# Nanobody substitutions against a BolA family protein

The target is a BolA family transcriptional regulator from Pseudomonadota, possibly a single domain of it.

Target sequence: MSVIISAQAMDAALRQRLAPTRLEVIDESYQHAGHAGANDSGVGTHFRVRIAGPAFDGKTRVARHRLVYDALQDFIDQGVHAIAIEVL

Starting nanobody, numbered sequentially rather than by an antibody scheme: QVQLQESGGGLVQPGGSLRLSCAASGFTLSDASSYWVRQAPEKGLEWVSTIESGGGKIYYKESVKGRFTVSRDNAKNTLYLQMNSLKPEDAAQYYCATLLFLSDYDSLYYRGQGTQVTVSS

All structures and outcomes here are computational predictions, and none has been confirmed by experiment.

## 1. Serine 107 to aspartate

Changing serine 107 to aspartate in the binder's CDR3 loop is predicted to be very harmful. Ser107 hydrogen bonds to the target's His65 and Tyr69 while its backbone pairs with target Ile85. With aspartate, no reliable binding pose emerges. This snug polar site probably cannot accommodate a larger, charged group, and the starting design is kept.

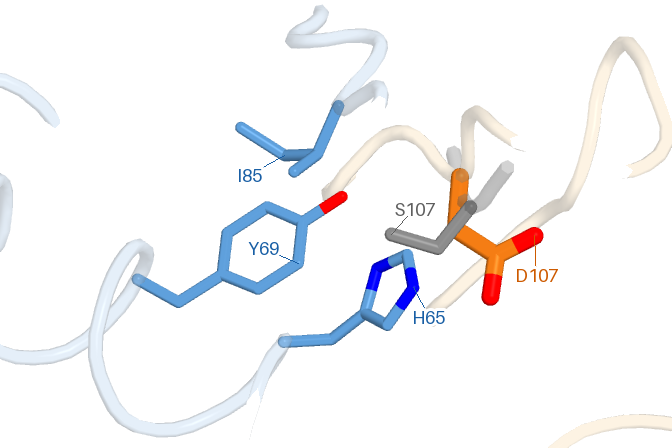
Serine 107 (gray) to aspartate (orange), overlaid on the earlier pose, with target His65, Tyr69 and Ile85 in blue. Here and below, any dashes link polar atoms that lie close in one sampled model; the text follows the consensus of the predictions, so the two can differ.

## 2. Tyrosine 109 to glycine

The CDR3 substitution of tyrosine 109 to glycine comes out far behind in the prediction. The tyrosine rests against target Tyr69, Ile76 and Ile83, and pairs its backbone with Ile83. Glycine leaves the binder's placement uncertain, plausibly because it removes that hydrophobic packing and loosens the paired backbone.

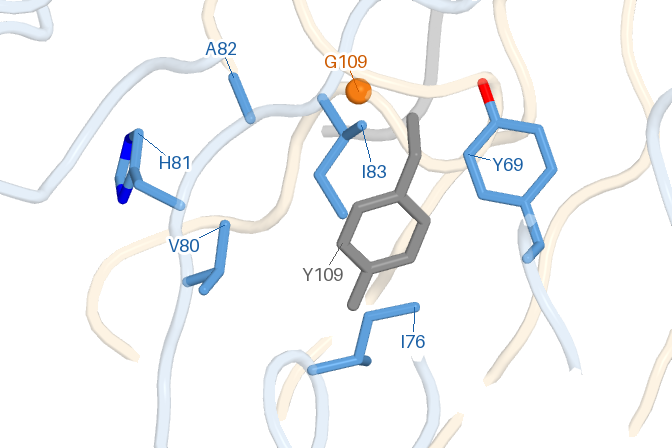
Tyrosine 109 to glycine, overlaid on the earlier pose, near target Tyr69, Ile76 and Ile83.

## 3. Aspartate 104 to tyrosine

Changing aspartate 104 to tyrosine, also in CDR3, gives a much poorer predicted binder. Asp104 forms a salt bridge with target Arg61 and a backbone hydrogen bond to target Arg64. A neutral ring cannot supply that charge pairing, which may be part of why the variant has no dependable pose.

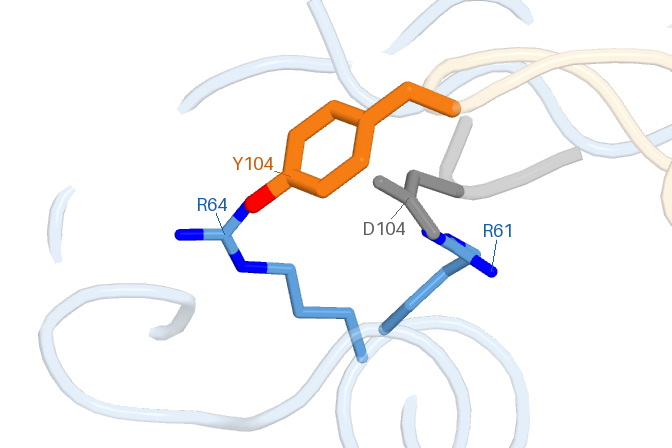
Aspartate 104 to tyrosine, beside target Arg61 and Arg64.

## 4. Tyrosine 109 to valine

Changing the binder's tyrosine 109 to valine is predicted to destabilize the complex greatly, leaving no trustworthy arrangement of the two proteins. Valine is hydrophobic and suits an extended backbone, but it is probably too short to cover target Tyr69 and Ile76 as tyrosine does.

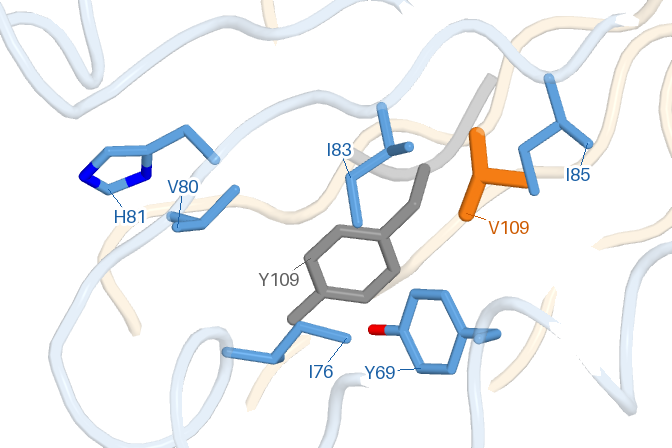
Tyrosine 109 to valine, with target Tyr69, Ile76, Ile83 and Ile85.

## 5. Tyrosine 109 to arginine

A change of the binder's tyrosine 109 to arginine is predicted to be severely harmful, and the binding mode becomes unclear. Arginine has ample reach, but its charged tip is likely a poor partner for the nonpolar surface of target Tyr69, Ile76 and Ile83. The starting sequence remains the best design so far.

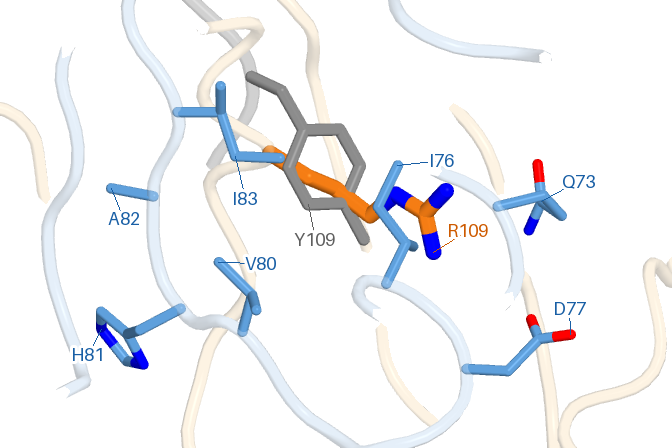
Tyrosine 109 to arginine, overlaid on the earlier pose, near target Gln73, Ile76, Asp77 and Ile83.

## 6. Leucine 99 to phenylalanine

Changing leucine 99 to phenylalanine in CDR3 is predicted to be helpful, and this variant becomes the best design so far. Both side chains lie against target Tyr69, but a broad aromatic face may fit the tyrosine ring better. Elsewhere, binder Arg111 gains a hydrogen bond to the backbone of target Gly79, while binder Asp104 loses its backbone bond to target Arg64.

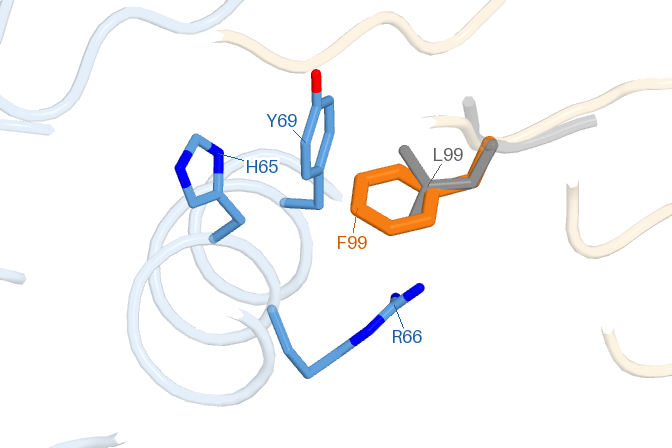
Leucine 99 to phenylalanine, with target His65, Arg66 and Tyr69.

## 7. Isoleucine 58 to lysine and phenylalanine 99 to leucine

Combining isoleucine 58 to lysine in CDR2 with phenylalanine 99 to leucine in CDR3 gives a poorer predicted binder. Neither residue at position 58 makes lasting contact with the target. Leu99 still meets target Tyr69, and binder Asp104 regains its bond to target Arg64. Given step 6, losing the ring is the likelier cause, although the lysine may contribute. Neither substitution is kept.

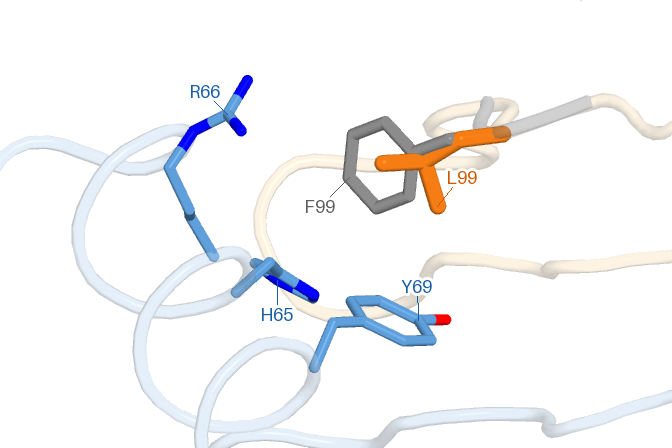
Phenylalanine 99 to leucine, with target His65, Arg66 and Tyr69.

## 8. Glycine 54 to aspartate and tyrosine 105 to serine

Together, glycine 54 to aspartate in CDR2 and tyrosine 105 to serine in CDR3 come out ahead in the prediction, and both are carried forward. Position 54 has no consistent target contact before or after. Ser105 keeps the backbone pairing with target Val87 and adds a backbone hydrogen bond to target His65, while binder Asp106 settles against target Glu86. A smaller side chain may let the loop sit closer, but the gain cannot be assigned to either substitution alone.

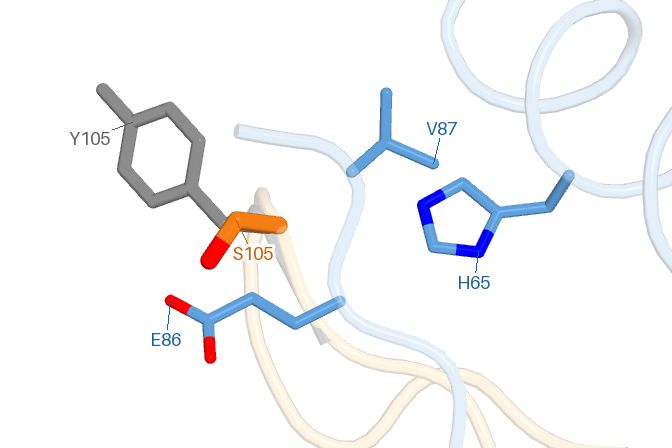
Tyrosine 105 to serine, near target His65, Glu86 and Val87.

## 9. Leucine 108 to phenylalanine

Changing leucine 108 to phenylalanine in CDR3 is predicted to destabilize the complex strongly, so leucine stays. Either residue touches target Ala84, but with phenylalanine both contacts gained in step 8 disappear. The bulkier ring may nudge the neighboring loop residues out of position.

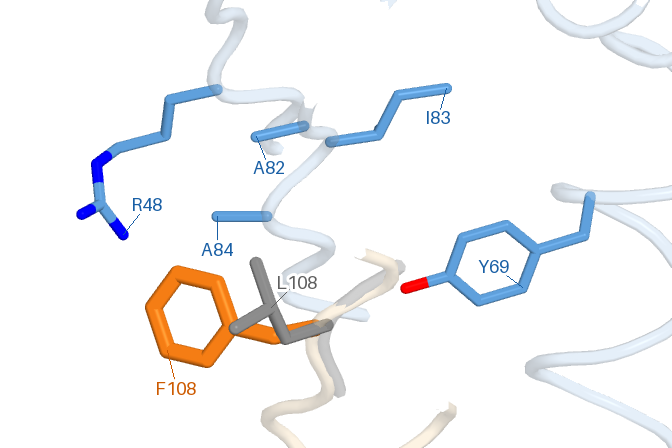
Leucine 108 to phenylalanine, with target Arg48, Tyr69 and Ala84.

## 10. Serine 103 to tryptophan

The CDR3 substitution of serine 103 to tryptophan yields a far poorer predicted binder and is dropped. Ser103 only grazes target Arg61, so lost contacts do not explain why the variant cannot be placed reliably. One possibility is that the large indole disturbs the loop's shape.

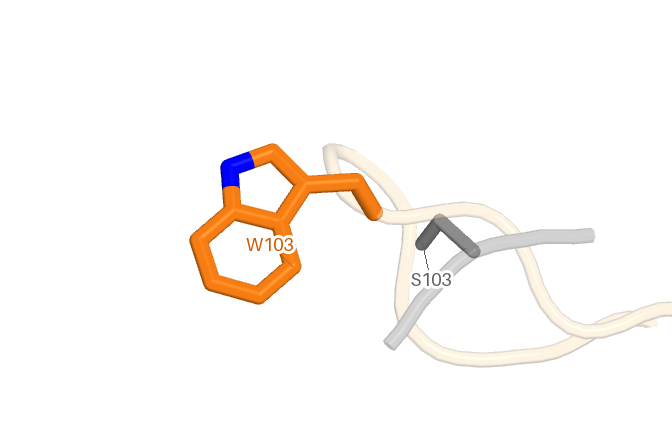
Serine 103 to tryptophan, with no target residue near enough to be drawn.

## 11. Phenylalanine 101 to glutamine and leucine 108 to valine

Pairing phenylalanine 101 to glutamine with leucine 108 to valine, both in CDR3, is predicted to be very harmful. Phe101 nestles against target Arg61, Val62 and His65, and Leu108 covers target Ala84. The variant has no credible pose, perhaps because one hydrophobic contact turns polar just as another shrinks. This step cannot separate the two effects, and both substitutions are discarded.

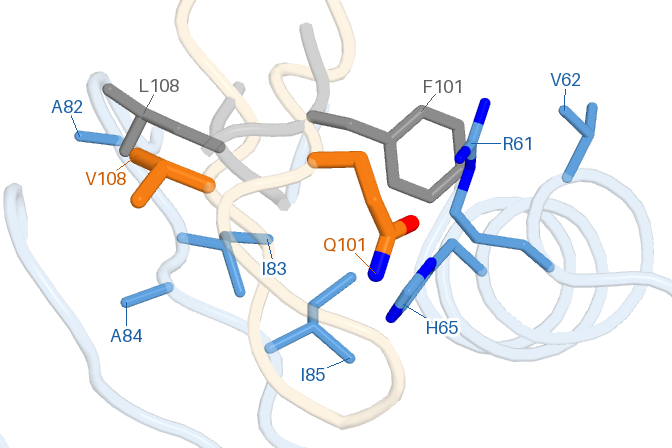
Phenylalanine 101 to glutamine and leucine 108 to valine, with target Arg61, Val62, His65 and Ala84.

## 12. Aspartate 106 to glutamate

Changing aspartate 106 to glutamate in CDR3 is predicted to stabilize the complex, making this the best design so far. Asp106 lies against target Glu86, close to a like charge. Glu106 has the same neighbor but also forms a salt bridge with target Arg48, presumably because its extra methylene provides the reach. That attraction appears to outweigh the loss of the backbone hydrogen bond from binder Ser105 to target His65.

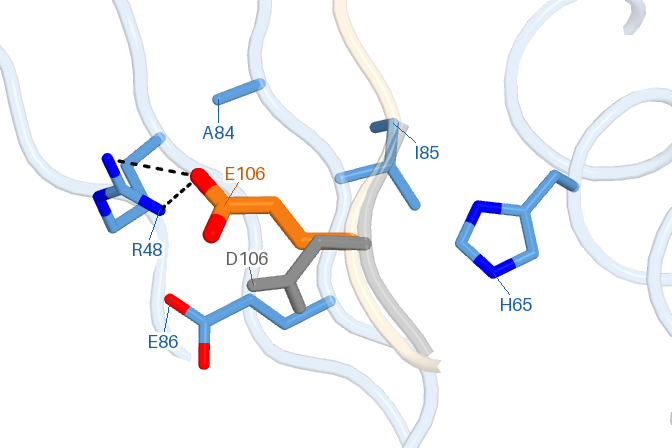
Aspartate 106 to glutamate, with target Arg48, His65 and Glu86.

## 13. Leucine 108 to valine

On its own, the binder's leucine 108 to valine comes out behind in the prediction and is not kept. Leu108 now packs against target Ala84 and makes a backbone hydrogen bond to target Tyr69, whereas valine merely brushes Ile83 and Ala84. With step 9, this suggests a site that selects for size and shape. The milder loss here also hints that glutamine 101 contributed in step 11, although the parent designs differ.

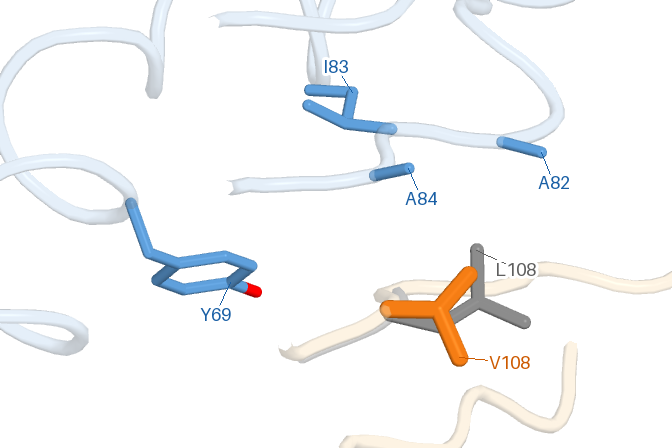
Leucine 108 to valine, beside target Tyr69, Ile83 and Ala84.

## 14. Serine 105 to threonine

Changing the binder's serine 105 to threonine is predicted to be harmless but brings no clear gain, so serine is retained. Both residues pair with target Val87 through the backbone, an interaction that an added methyl group need not disturb.

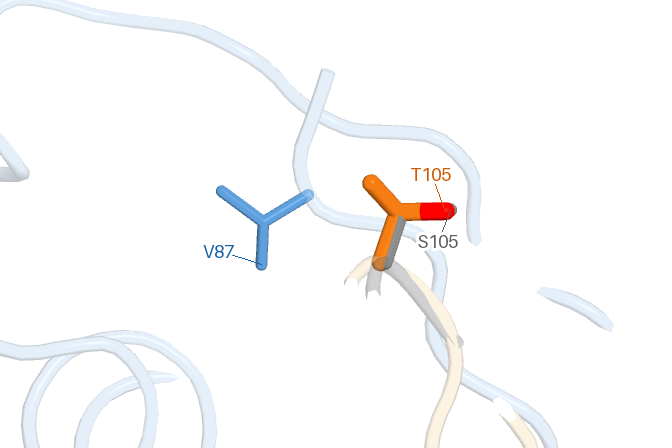
Serine 105 to threonine, next to target Val87.

## 15. Phenylalanine 99 to asparagine and phenylalanine 101 to tyrosine

The combination of phenylalanine 99 to asparagine and phenylalanine 101 to tyrosine makes a poorer predicted binder, and both phenylalanines stay. Binder Asn99 scarcely reaches target Tyr69, while binder Tyr101 preserves the packing against target Arg61, Val62 and His65. The contacts point toward lost packing at position 99, though a cost from the new hydroxyl at 101 cannot be excluded. Binder Ser105 regains its backbone bond to His65, apparently without making up the difference.

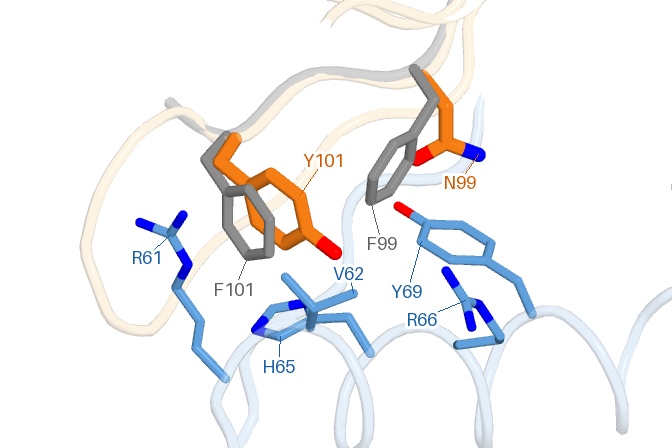
Phenylalanine 99 to asparagine and phenylalanine 101 to tyrosine, with target Arg61, Val62, His65 and Tyr69.

## 16. Tyrosine 109 to leucine

Changing the binder's tyrosine 109 to leucine comes out about level in the prediction, so tyrosine remains. Leucine keeps the packing against target Tyr69 and Ile76 and the backbone pairing with Ile83, and adds a backbone hydrogen bond to Tyr69. Set beside glycine, valine and arginine in the starting design, it suggests that this position needs sufficient hydrophobic bulk but can do without a ring.

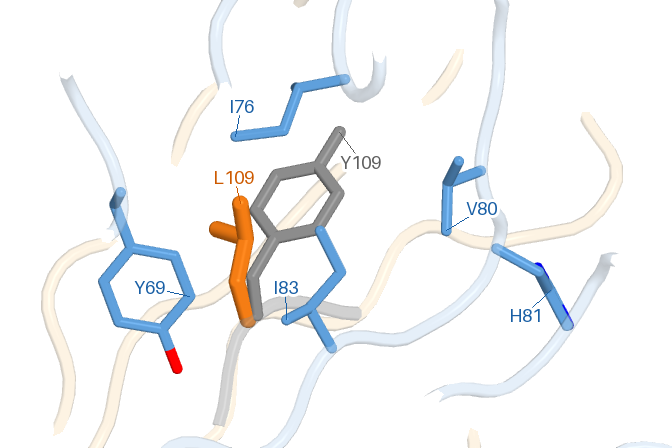
Tyrosine 109 to leucine, with target Tyr69, Ile76 and Ile83.

## 17. Aspartate 104 to tryptophan and glutamate 106 to serine

Changing the binder's aspartate 104 to tryptophan along with glutamate 106 to serine is predicted to be harmful, and neither is adopted. The salt bridges to target Arg61 and Arg48 both vanish, a likely cost that cannot be apportioned between them. Trp104 instead leans on Arg61, Ser106 still touches target Glu86, and binder Phe99 gains contact with target His65. Such packing may explain why a defined pose survives here but not with tyrosine 104 in step 3, though the designs also differ elsewhere.

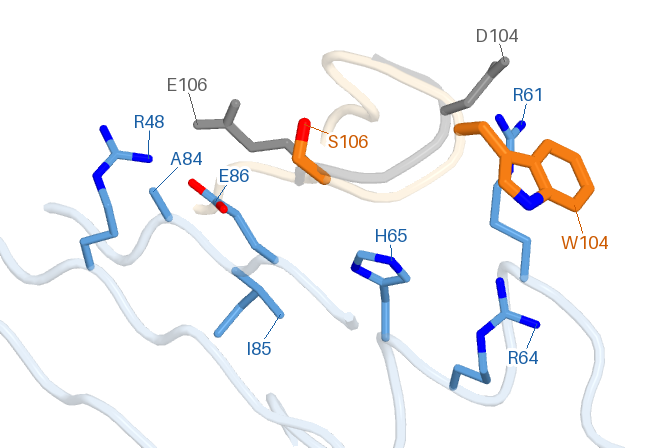
Aspartate 104 to tryptophan and glutamate 106 to serine, with target Arg48, Arg61 and Glu86.

## 18. Tyrosine 109 to arginine

Applied to the design from step 12, tyrosine 109 to arginine falls far behind in the prediction and is rejected. Tyrosine covers target Tyr69 and Ile76, whereas arginine leaves no convincing docked arrangement. As in step 5, a charge seems ill suited to this hydrophobic patch, despite the gains made elsewhere.

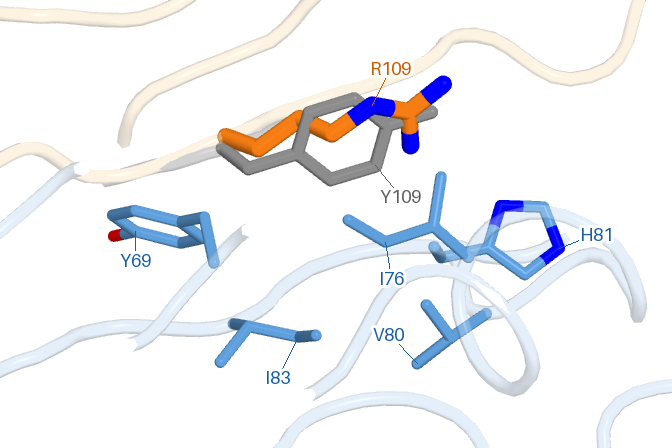
Tyrosine 109 to arginine, overlaid on the earlier pose, near target Tyr69, Ile76 and Ile83.

## 19. Serine 107 to arginine

Changing the binder's serine 107 to arginine is predicted to destabilize the complex severely, so serine is kept. Ser107 packs against and hydrogen bonds to both His65 and Tyr69 of the target, with its backbone paired to Ile85. With arginine, the binder's position is unresolved. Since aspartate fares similarly, the site appears to disfavor added bulk, charge of either sign, or both.

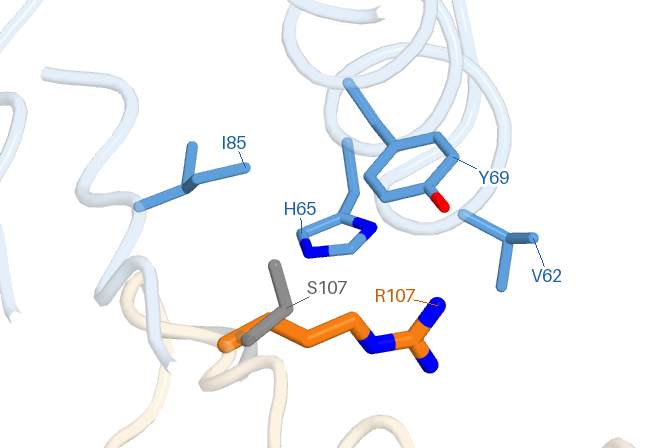
Serine 107 to arginine, with target Val62, His65, Tyr69 and Ile85.

## The final design

The best design overall is the one from step 12, a far better predicted binder than the start, with a confidently modelled interface. It carries glycine 54 to aspartate, leucine 99 to phenylalanine, tyrosine 105 to serine and aspartate 106 to glutamate.

Final sequence: QVQLQESGGGLVQPGGSLRLSCAASGFTLSDASSYWVRQAPEKGLEWVSTIESDGGKIYYKESVKGRFTVSRDNAKNTLYLQMNSLKPEDAAQYYCATFLFLSDSESLYYRGQGTQVTVSS

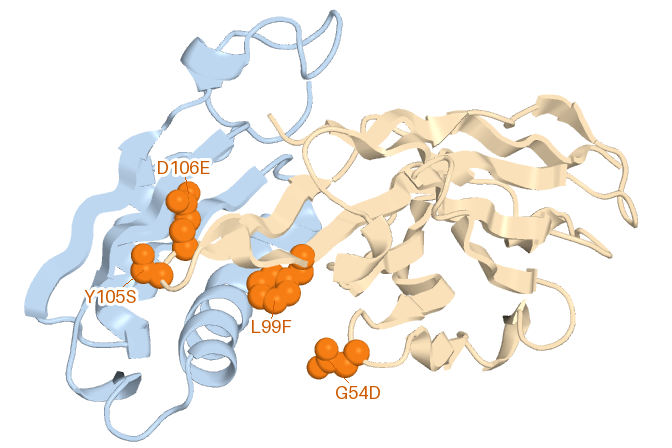
The final complex, with the target in pale blue, the binder in pale orange and the side chains that differ from the start as orange spheres.

## What this target wants from a binder

The predictions favor a CDR3 that runs alongside a target strand. Binder residues 105, 107 and 109, followed by framework residue 111, pair their backbones with target Val87, Ile85, Ile83 and His81. Along this stretch, serine or threonine suits position 105, a small hydrogen-bonding serine suits 107, leucine suits 108, and a sizable hydrophobic residue such as tyrosine or leucine suits 109.

Against the target's helical surface, the favored design sets Phe99 on Tyr69 and Phe101 on Arg61, Val62 and His65, although position 101 is never varied alone. Acidic side chains are preferred where they can reach the target's arginines: aspartate at 104 for Arg61, and the longer glutamate at 106 for Arg48.

The predictions argue against charged residues at 107, against glycine, valine or arginine at 109, and against valine or phenylalanine at 108. They also disfavor tryptophan at 103 and trading the acid at 104 for an aromatic ring. Polar amides at 99 and 101 look unfavorable too, though that evidence comes only from paired substitutions.